# An antibody interface with the ferric uptake regulation protein

We began with an antibody Fv set against the ferric uptake regulation protein of Pseudomonadota, a regulator of bacterial iron balance. Its heavy chain (HC) and light chain (LC) met over a helix near the target's N-terminus and reached onto neighboring helices and a loop.

Target sequence: MPAMPALAALHDNAIRLIRDRDAIATAARVQVLRLLLATHATVSHQSLTQAALDEGQPLDKVTLYRVLDWLVAQGLAHSVTGQDRVRRFGIADVHHGHAHFECDACGQLFCLPERASLPMPAAPDGFEARRVDITIHGRCAACARTARSNVLT

Starting design: VH: QVQLVQSGAEVKKPGASVKVSCKASGYTFTDYYMHWVRQAPGQGLEWMGYINPNYGDTSYHQNFKDRVTMTRDTSISTAYMELSRLRSDDTAVYYCARALDPRPSSFAFGIWGQGTTVTVSS VL: DIVMSQSPSSLSASVGDRVTITCKSSQSLYYTLTNKNFLAWYQQKPGKSPKLLIYWASTLQSGVPDRFSGSGSGTDFTLTISSLQPEDFATYYCQQTLYGWTFGQGTKLEIK

Folding the sequences together gives this model.
């Protein structure tokens, strides 16, 4: 049995997403995509390495970066670099750009849902835009609750 | 309004099978996993399995793996749970329950059907 | 298999009381990738379907009154009702959602 069977429920979804791109669903591709599917936040290479180890299916660094780059090339993942200069990865949506929320307390970068009412600026006439990245800064819900709890005394 | 409406009560004899339906409305049926949970009279909740309605993939608790089949018909937004070789201790209320979020999620159950009473008597 | 144990099995309380129900898991429910504990709480009134109260151990579901709160991490979790109301008399279930789906045995909360 998988060590984390609820997370393993995303296994078949990951396989289907890869195969929808007419690609081979290798074990490493499936594992990495499944881990990205498990979170609303973007995650670093180090967090993914630790999660793979926690599942009992460790990934080496070279394999992990190769798979991540492949997932980005296929439009299944995207990357963003936070204030700490750490590259993080998340599930790609079907839109041209992504909006993120960066928590100033815990440092996590959350992917905002496509229904967020954020303005998407247009490029000047004659420019060829490739993507737009928008980041909101503040405290995430968990960190905001922790701050309120610490004041309740 | 998100809603799960289950088929009506069933009375069955030991050895028979029962198929409970769960019709979804108010949301995109294929975006959310559907779970089945049962509750024997006076007892707690027992998870039976799930179906991914988009692809039809299933996972069953080992206590039911040999006797349960979960299916769906995406054209009518309906999930089904069939339990075969019924025994008297299968007497319970059977619930369908939708995952809270399409992805990613806490894997908690946000929406429940009204329940279907299945009585197995000799 | 993971075991989920609730305590107490039943209790009697009066309107206005503060009520605490505990839930213990045989394995840690903390997942480092998400920084979340995969523990949910449900309320079930007689003859009704369960209703989700709390997920991720401490996140209140939309529409649930704020007198309900969840706490704990790892293996030990607590549901608290800060001021008991007449509509809160029900059976409460915890559920782990990391290693499959396992419910606690339930805690019946009755009017005194």
């Amino acid at each position: 049995m998988p060590a984390m069977p609820a997370l393993a429920a995303l296994h078949d979804n990951a396989i289907r997403l890869i195969r929808d791109r007419d690609a081979i669903a290798t074990a490493a591709r499936v594992q990495v995509l499944r881990l990205l599917l498990a979170t609303h936040a973007t995650v670093s290479h180090q967090s993914l390495t630790q999660a793979a180890l926690d599942e009992g299916q460790p990934l080496d660094k070279v394999t992990l970066y190769r798979v991540l780059d492949w997932l980005v090339a296929q439009g299944l993942a995207h990357s963003v670099t936070g204030q700490d200069r750490v590259r993080r990865f998340g599930i790609a949506d079907v839109h041209h750009g992504h909006a993120h929320f960066e928590c100033d307390a815990c440092g996590q970068l959350f992917c905002l849902p496509e229904r967020a009412s954020l303005p998407m600026p247009a490029a000047p006439d004659g420019f060829e835009a490739r993507r737009v990245d928008i980041t909101i800064h503040g405290r995430c819900a968990a960190c905001a609750r922790t701050a309120r709890s610490n004041v309740l005394t | 309004q998100v809603q799960l409406v289950q088929s009506g009560a069933e009375v069955k004899k030991p050895g028979a099978s029962v198929k409970v339906s769960c019709k979804a409305s108010g949301y995109t049926f294929t975006d959310y996993y559907m779970h089945w949970v049962r509750q024997a009279p006076g007892q707690g909740l027992e998870w039976m399995g799930y179906i991914n309605p988009n692809y039809g993939d299933t996972s069953y608790h080992q206590n039911f793996k040999d006797r349960v089949t979960m299916t769906r018909d995406t054209s009518i937004s309906t999930a089904y749970m069939e339990l075969s070789r019924l025994r008297s201790d299968d007497t319970a209320v059977y619930y369908c329950a939708r995952a809270l979020d399409p992805r990613p999620s806490s894997f908690a159950f946000g929406i429940w059907g009204q329940g279907t009473t299945v009585t197995v008597s000799s | 298999d993971i075991v989920m144990s609730q305590s107490p099995s039943s209790l009697s309380a009066s309107v206005g009381d503060r009520v605490t129900i505990t839930c213990k898991s045989s394995q840690s429910l903390y997942y480092t990738l998400t920084n979340k504990n995969f523990l949910a709480w449900y309320q079930q009134k007689p003859g009704k379907s369960p209703k989700l109260l709390i997920y991720w151990a401490s996140t209140l579901q939309s529409g649930v009154p704020d007198r309900f709160s969840g706490s704990g991490s790892g293996t030990d979790f607590t549901l608290t009702i800060s001021s008991l109301q007449p509509e809160d008399f029900a059976t409460y279930y915890c559920q782990q959602t990391l290693y499959g789906w396992t419910f606690g045995q339930g805690t019946k909360l009755e009017i005194k």

All structures and binding effects here were computed, and none was tested in the laboratory. Numbering runs sequentially along each chain. Antibody residues carry an HC or LC label, and unlabeled residues belong to the target.

Let's follow that first helix. LC Tyr31, LC Leu98, LC Tyr99, LC Trp101 and HC Phe107 surrounded its start, from Met4 to Leu7. Farther along, HC Tyr33 and HC Tyr50 covered Ala9, while HC Tyr55 and HC Asp57 met Arg16. Off to the side, HC Arg103 reached Leu37 and Ile91, and LC Leu33 sat among Leu35, Val43, Ser47 and Ala51.

## In and around the HC loops

The first mutant combined HC Arg103Thr, HC Pro104Asp and LC Tyr31Phe, and it ranked lower than the starting design. In CDR-H3, the arginine had hydrogen-bonded to the Leu37 backbone and the proline had grazed that residue. The tyrosine had rested on Met4 and Leu7. The mutant could not be placed reliably, so its contacts were unknown, and no single mutation could be blamed.

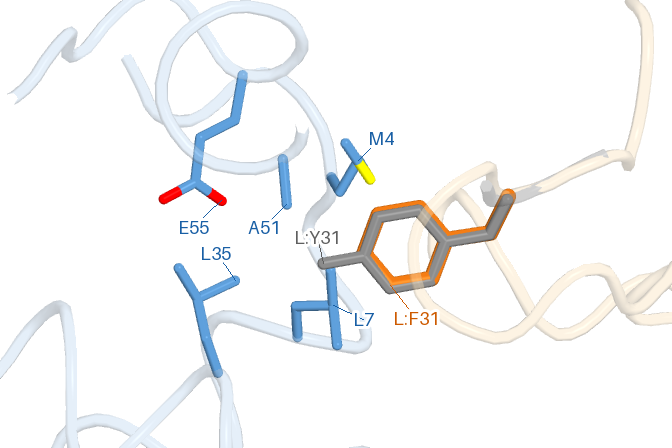
LC Tyr31Phe is shown with the old side chain in gray, the new one in orange, and target residues including Met4, Leu7 and Glu55 in blue. Only one of the repeated predictions is pictured each time, with dashes for its possible hydrogen bonds; only those that persist from model to model count as bonds in the text.

HC Arg103Gln with LC Lys36Val was predicted to be neutral, and the starting design stayed. Glutamine still touched Leu37 but gave up the backbone bond and Ile91. LC position 36 made no lasting contact either way, while LC Trp56 picked up His40. Apparently the arginine was replaceable, at least in this combination.

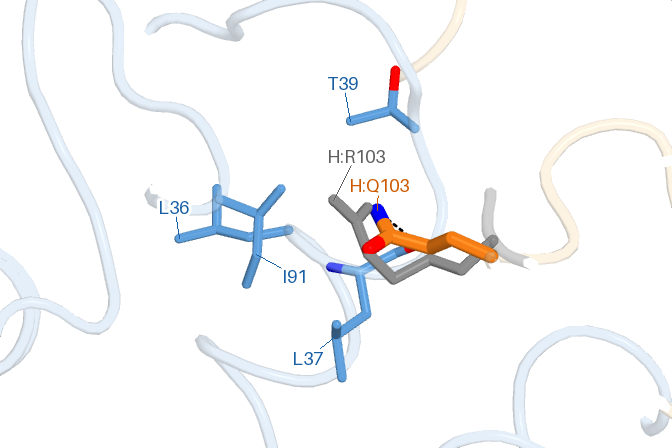
HC Arg103Gln is shown with target Leu36, Leu37, Thr39 and Ile91.

Next came HC Tyr55Gln alone, which was expected to reduce affinity. This CDR-H2 tyrosine had lain against Arg16, and with glutamine no dependable binding arrangement emerged. An aromatic ring offers arginine a broad, flat face, which glutamine probably could not match.

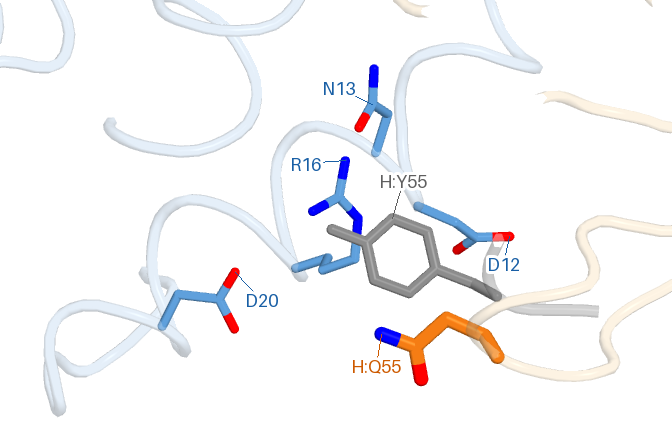
HC Tyr55Gln appears beside target Asp12, Asn13, Arg16 and Asp20.

A mutant carrying HC Asn54Lys, HC Asp101Glu and LC Phe38Tyr ranked higher and became the best design so far. None of these positions, in CDR-H2, CDR-H3 and CDR-L1, touched the target consistently before or after. HC Ser105, however, gained a hydrogen bond to His40. The effect may have been indirect, perhaps through loop shape, and all three mutations went forward with their separate contributions unknown.

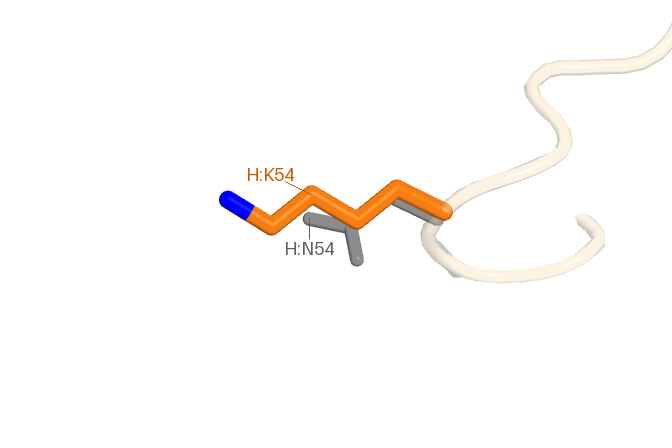
HC Asn54Lys is shown with no target residue near enough to draw.

## The LC loops and their HC neighbors

On that new background, HC Ser105Gly, LC Leu98Val and LC Tyr99Leu were predicted to be strongly deleterious. The serine had supplied the bond to His40. In CDR-L3, the leucine had touched Leu7 and bonded backbone to backbone with Ala6, while the tyrosine had covered Pro2 through Pro5. The mutant's placement was uncertain, but losing the serine hydroxyl and shrinking both LC side chains plausibly loosened both patches.

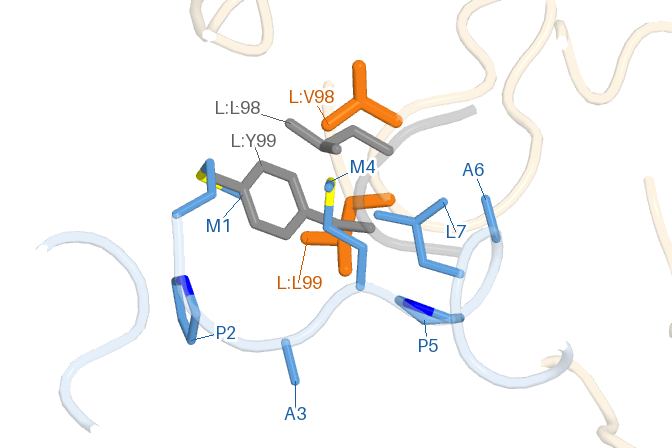
LC Tyr99Leu and LC Leu98Val are shown along target Met1 through Leu7.

LC Tyr31Val with LC Trp101Leu ranked far lower than the best design so far. The tyrosine had covered Met4 and Leu7, and the tryptophan had rested on Ala6. No trustworthy complex emerged. Since both replacements were hydrophobic, the likely lesson was that size and shape also mattered at one or both positions.

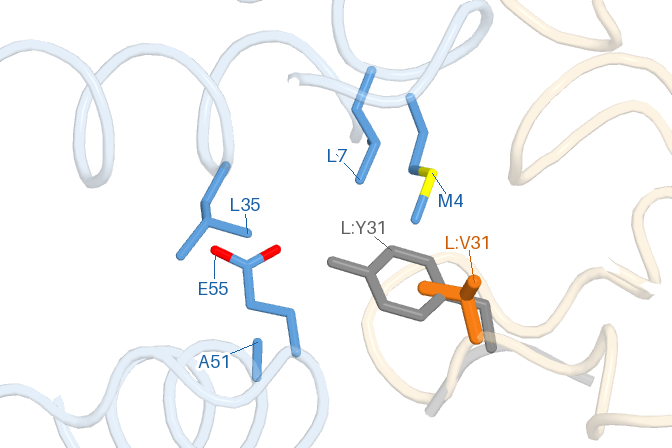
LC Tyr31Val appears with target Met4, Leu7, Leu35, Ala51 and Glu55.

LC Thr34Ser left the ranking about unchanged and was not kept. Serine touched Thr39 as threonine had, suggesting that the methyl group mattered little in this setting. Elsewhere, LC Trp56 came against His40, HC Arg103 stopped packing there, and LC Thr32 lost its hydrogen bond to target Asp54.

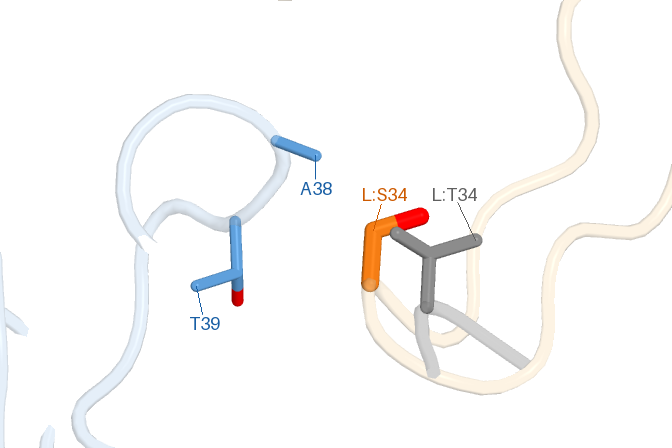
LC Thr34Ser is shown next to target Ala38 and Thr39.

Together, HC Tyr33Leu and HC Arg103Ala were expected to reduce affinity sharply. The CDR-H1 tyrosine had leaned on Ala9 and bonded to its backbone. By now the arginine had been bonding to His40 and the Thr39 backbone while touching Leu37 and Ile91. Neither new side chain could form hydrogen bonds, a possible explanation that the mutant's unresolved position left open.

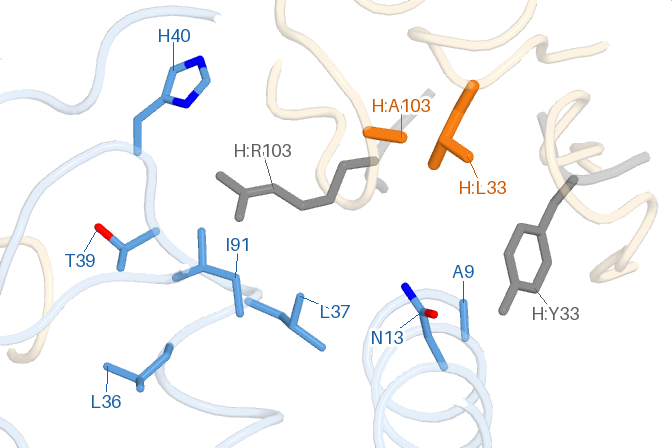
HC Arg103Ala and HC Tyr33Leu are shown with target residues including Ala9, Leu37, Thr39 and His40.

## Along the target's N-terminal helix

The pair HC Asp31Asn and HC Tyr55Trp was predicted to be beneficial, and both joined the best design so far. HC position 31, in CDR-H1, had no persistent contact in either form. Tryptophan kept the contact with Arg16 and also reached Asn13. Its larger ring was an appealing explanation, though the accompanying removal of a negative charge could have contributed.

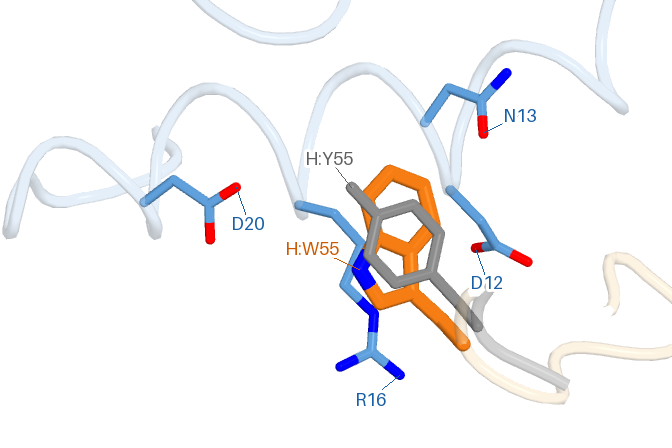
HC Tyr55Trp appears beside target Asp12, Asn13, Arg16 and Asp20.

Adding HC Ser106Thr lowered the ranking. The CDR-H3 serine had made no regular contact, whereas threonine touched Ala6. But the antibody shifted: HC Phe107 left Ala6, LC Tyr31 left Leu7, and HC Arg103 lost its bond to His40. The extra methyl group seemed to win its contact at its neighbors' expense.

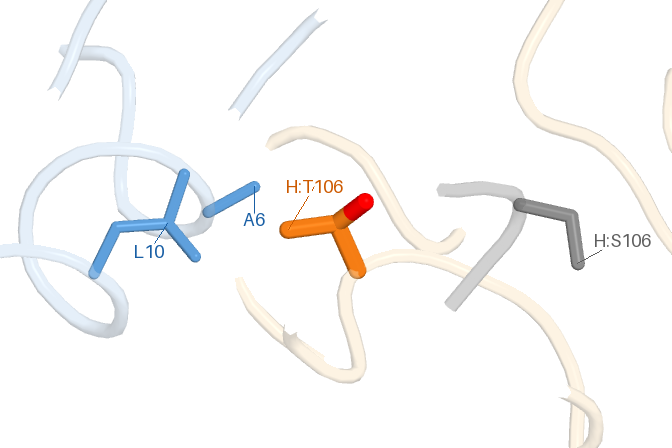
HC Ser106Thr is shown near target Ala6 and Leu10, with the old binder overlaid on the new pose.

HC Asp57Glu, in CDR-H2, was predicted to be deleterious. Both acids formed a salt bridge with Arg16, and both lay against the similarly charged Asp12. The contacts did not explain the difference.

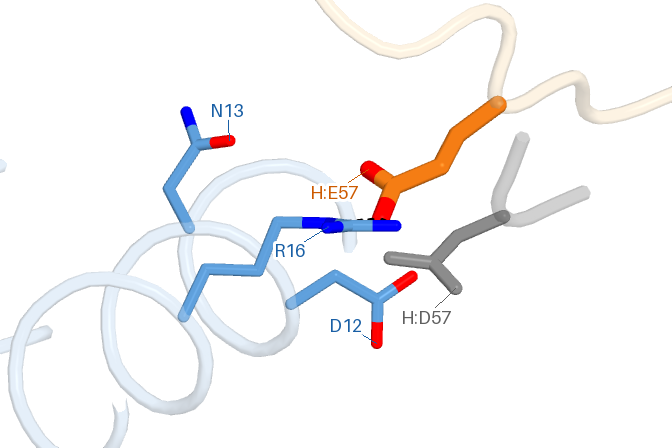
HC Asp57Glu is shown with target Asp12, Asn13 and Arg16.

## The CDR-L1 and CDR-H2 patches

LC Leu33Phe was expected to enhance affinity, and it was carried forward. Phenylalanine kept leucine's contacts with Leu35, Val43, Ser47 and Ala51 and added Thr39 and Leu48, probably filling this largely hydrophobic site more completely. HC Arg103 also gained a bond to the Leu36 backbone. The predicted benefit came even though LC Thr32 lost its bond to target Asp54 and LC Thr34 left Thr39.

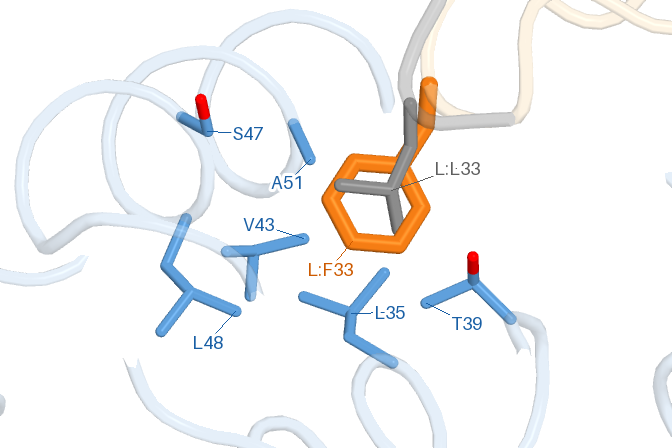
LC Leu33Phe appears among target Leu35, Thr39, Val43, Ser47, Leu48 and Ala51.

Against this new best design so far, HC Tyr50Lys with HC Trp55His ranked far lower. Lysine only brushed Ala9, where the tyrosine had rested, and histidine still met Arg16, though with a smaller ring. HC Arg103 lost its bond to Leu36. A flexible, charged side chain may have been poor cover for alanine, but either mutation could have driven the decline.

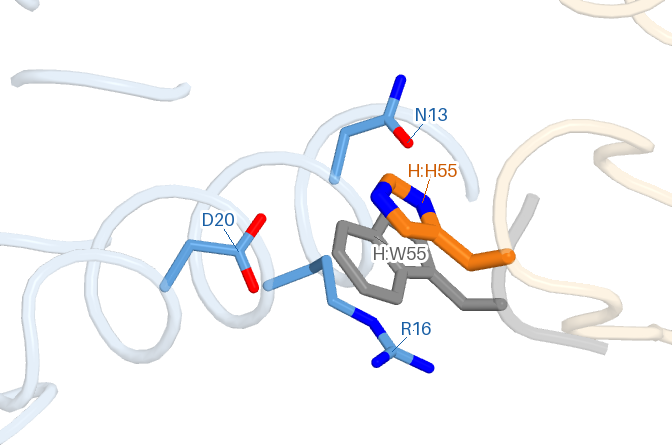
HC Trp55His is shown with target Asn13, Arg16 and Asp20.

LC Thr34Ser then returned, now beside LC Phe33, and was predicted to be deleterious. Threonine had been resting on Ala38, while serine only skimmed Ala38 and Thr39. HC Tyr33 and HC Asn52 gained hydrogen bonds to Asn13, but HC Arg103 lost those to the Leu36 and Leu37 backbone. Recall that this mutation had looked neutral earlier. The methyl group's value apparently depended on the surrounding design.

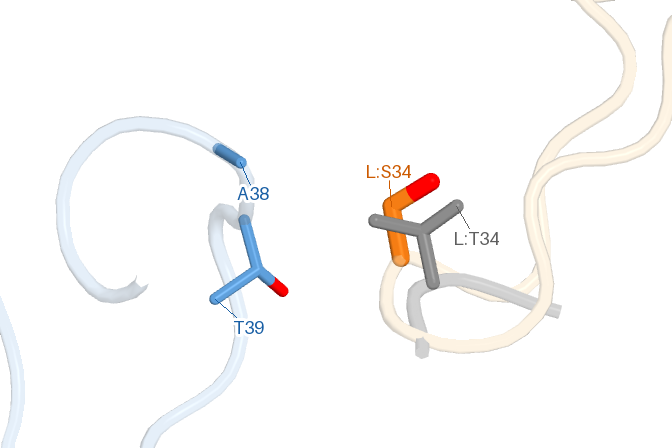
LC Thr34Ser appears beside target Ala38 and Thr39.

## The His40 loop and the surrounding helices

Reduced affinity was expected for the combination of HC Asp57Glu, HC Ser105Asp and LC Tyr99Phe. Glutamate kept the salt bridge to Arg16, and aspartate kept the bond to His40 while also packing against it. Phenylalanine held Met4 but lost Pro5, and HC Arg103 lost its bond to Leu36. Because HC Asp57Glu had already ranked lower alone, the other two mutations were hard to judge.

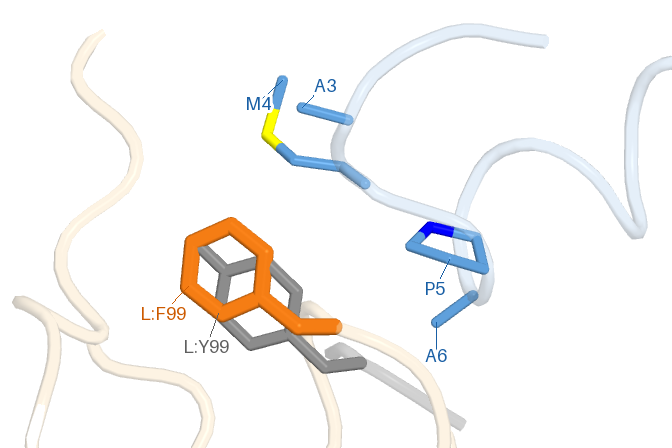
LC Tyr99Phe is shown along target Ala3, Met4, Pro5 and Ala6.

HC Arg103Pro with LC Tyr99Arg was predicted to be strongly deleterious. The HC arginine had bonded to His40 and the backbone of Leu36, Leu37 and Thr39. Proline, which cannot donate hydrogen bonds, touched only Leu10, while HC Pro104 moved from Leu10 to His40. The new LC arginine retained Pro5 but lost Met4. A rearranged CDR-H3 and thinner coverage of the N-terminus may both have mattered.

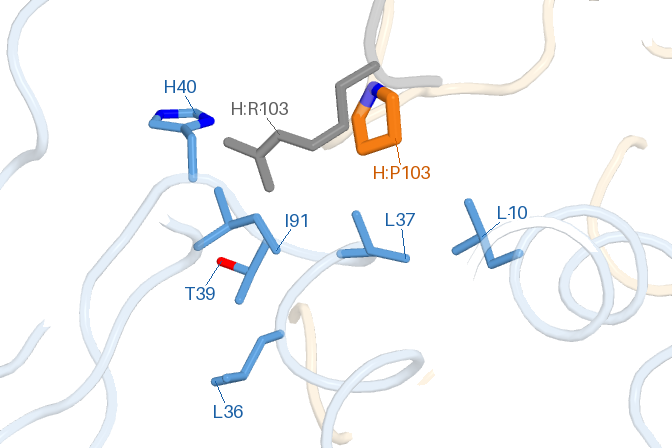
HC Arg103Pro appears with target Leu10, Leu36, Leu37, Thr39, His40 and Ile91.

A mutant with HC Trp55Tyr, HC Ser106Thr and LC Phe33Leu ranked far lower. Tyrosine kept Arg16 and added a hydrogen bond to Asp20, while threonine made no stable contact. Leucine gave up Thr39, Ser47 and Leu48, and HC Arg103 lost its bonds to Leu36 and Leu37. LC contacts gained with target Thr39, His40 and Asp54 evidently did not compensate. This fit the earlier results, since the mutant undid parts of two favorable steps and repeated an unfavorable one.

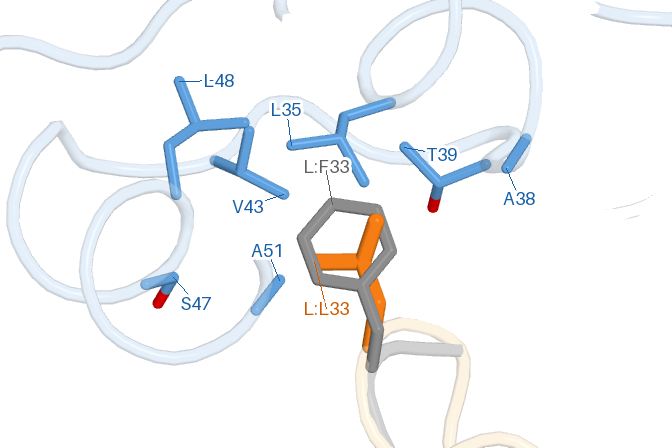
LC Phe33Leu is shown among target residues including Leu35, Val43, Leu48 and Ala51.

## The interface as a whole

The best design overall was the one reached with LC Leu33Phe. It also carried LC Phe38Tyr, HC Asp31Asn, HC Asn54Lys, HC Tyr55Trp and HC Asp101Glu. It ranked far higher than the start, and its interface was predicted with confidence.

Final design: VH: QVQLVQSGAEVKKPGASVKVSCKASGYTFTNYYMHWVRQAPGQGLEWMGYINPKWGDTSYHQNFKDRVTMTRDTSISTAYMELSRLRSDDTAVYYCARALEPRPSSFAFGIWGQGTTVTVSS VL: DIVMSQSPSSLSASVGDRVTITCKSSQSLYYTFTNKNYLAWYQQKPGKSPKLLIYWASTLQSGVPDRFSGSGSGTDFTLTISSLQPEDFATYYCQQTLYGWTFGQGTKLEIK

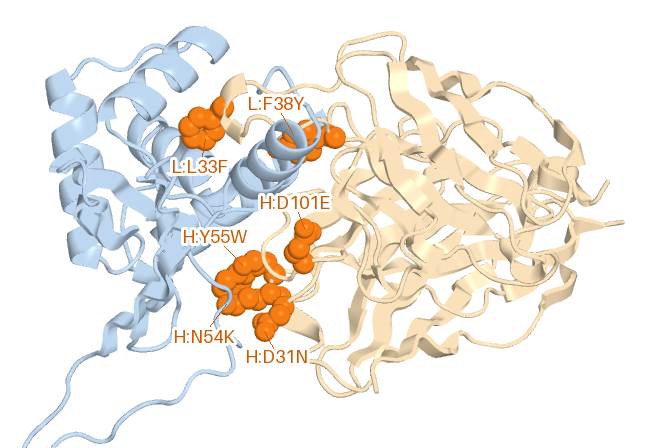
The final complex is shown with the target in pale blue, the binder in pale orange, and side chains that differ from the start as orange spheres.

So what did this target want from a binder? Above all, the predictions favored broad aromatic side chains. The clearest case was LC Phe33, in the site lined by Leu35, Val43 and Leu48. Against Arg16, they favored a large ring at HC position 55, with tryptophan in the best design. That design also kept HC Tyr33 and HC Tyr50 over Ala9, and LC Tyr31, LC Leu98, LC Tyr99, LC Trp101 and HC Phe107 around Met4 to Leu7, although none of these was mutated alone.

Among polar contacts, the predictions preferred aspartate to glutamate at HC position 57, opposite Arg16. HC Arg103 and HC Ser105 supplied hydrogen bonds to the stretch from Leu36 to His40, though glutamine replaced the arginine without predicted cost in one early combination. Beside LC Phe33, threonine was favored over serine at LC position 34.

The predictions argued against trading interface aromatics for smaller or charged residues and against adding bulk at HC Ser106. They also disfavored the combinations that put threonine, alanine or proline at HC position 103. A new contact was not enough to raise the ranking, so each had to be weighed against what the rest of the interface gave up.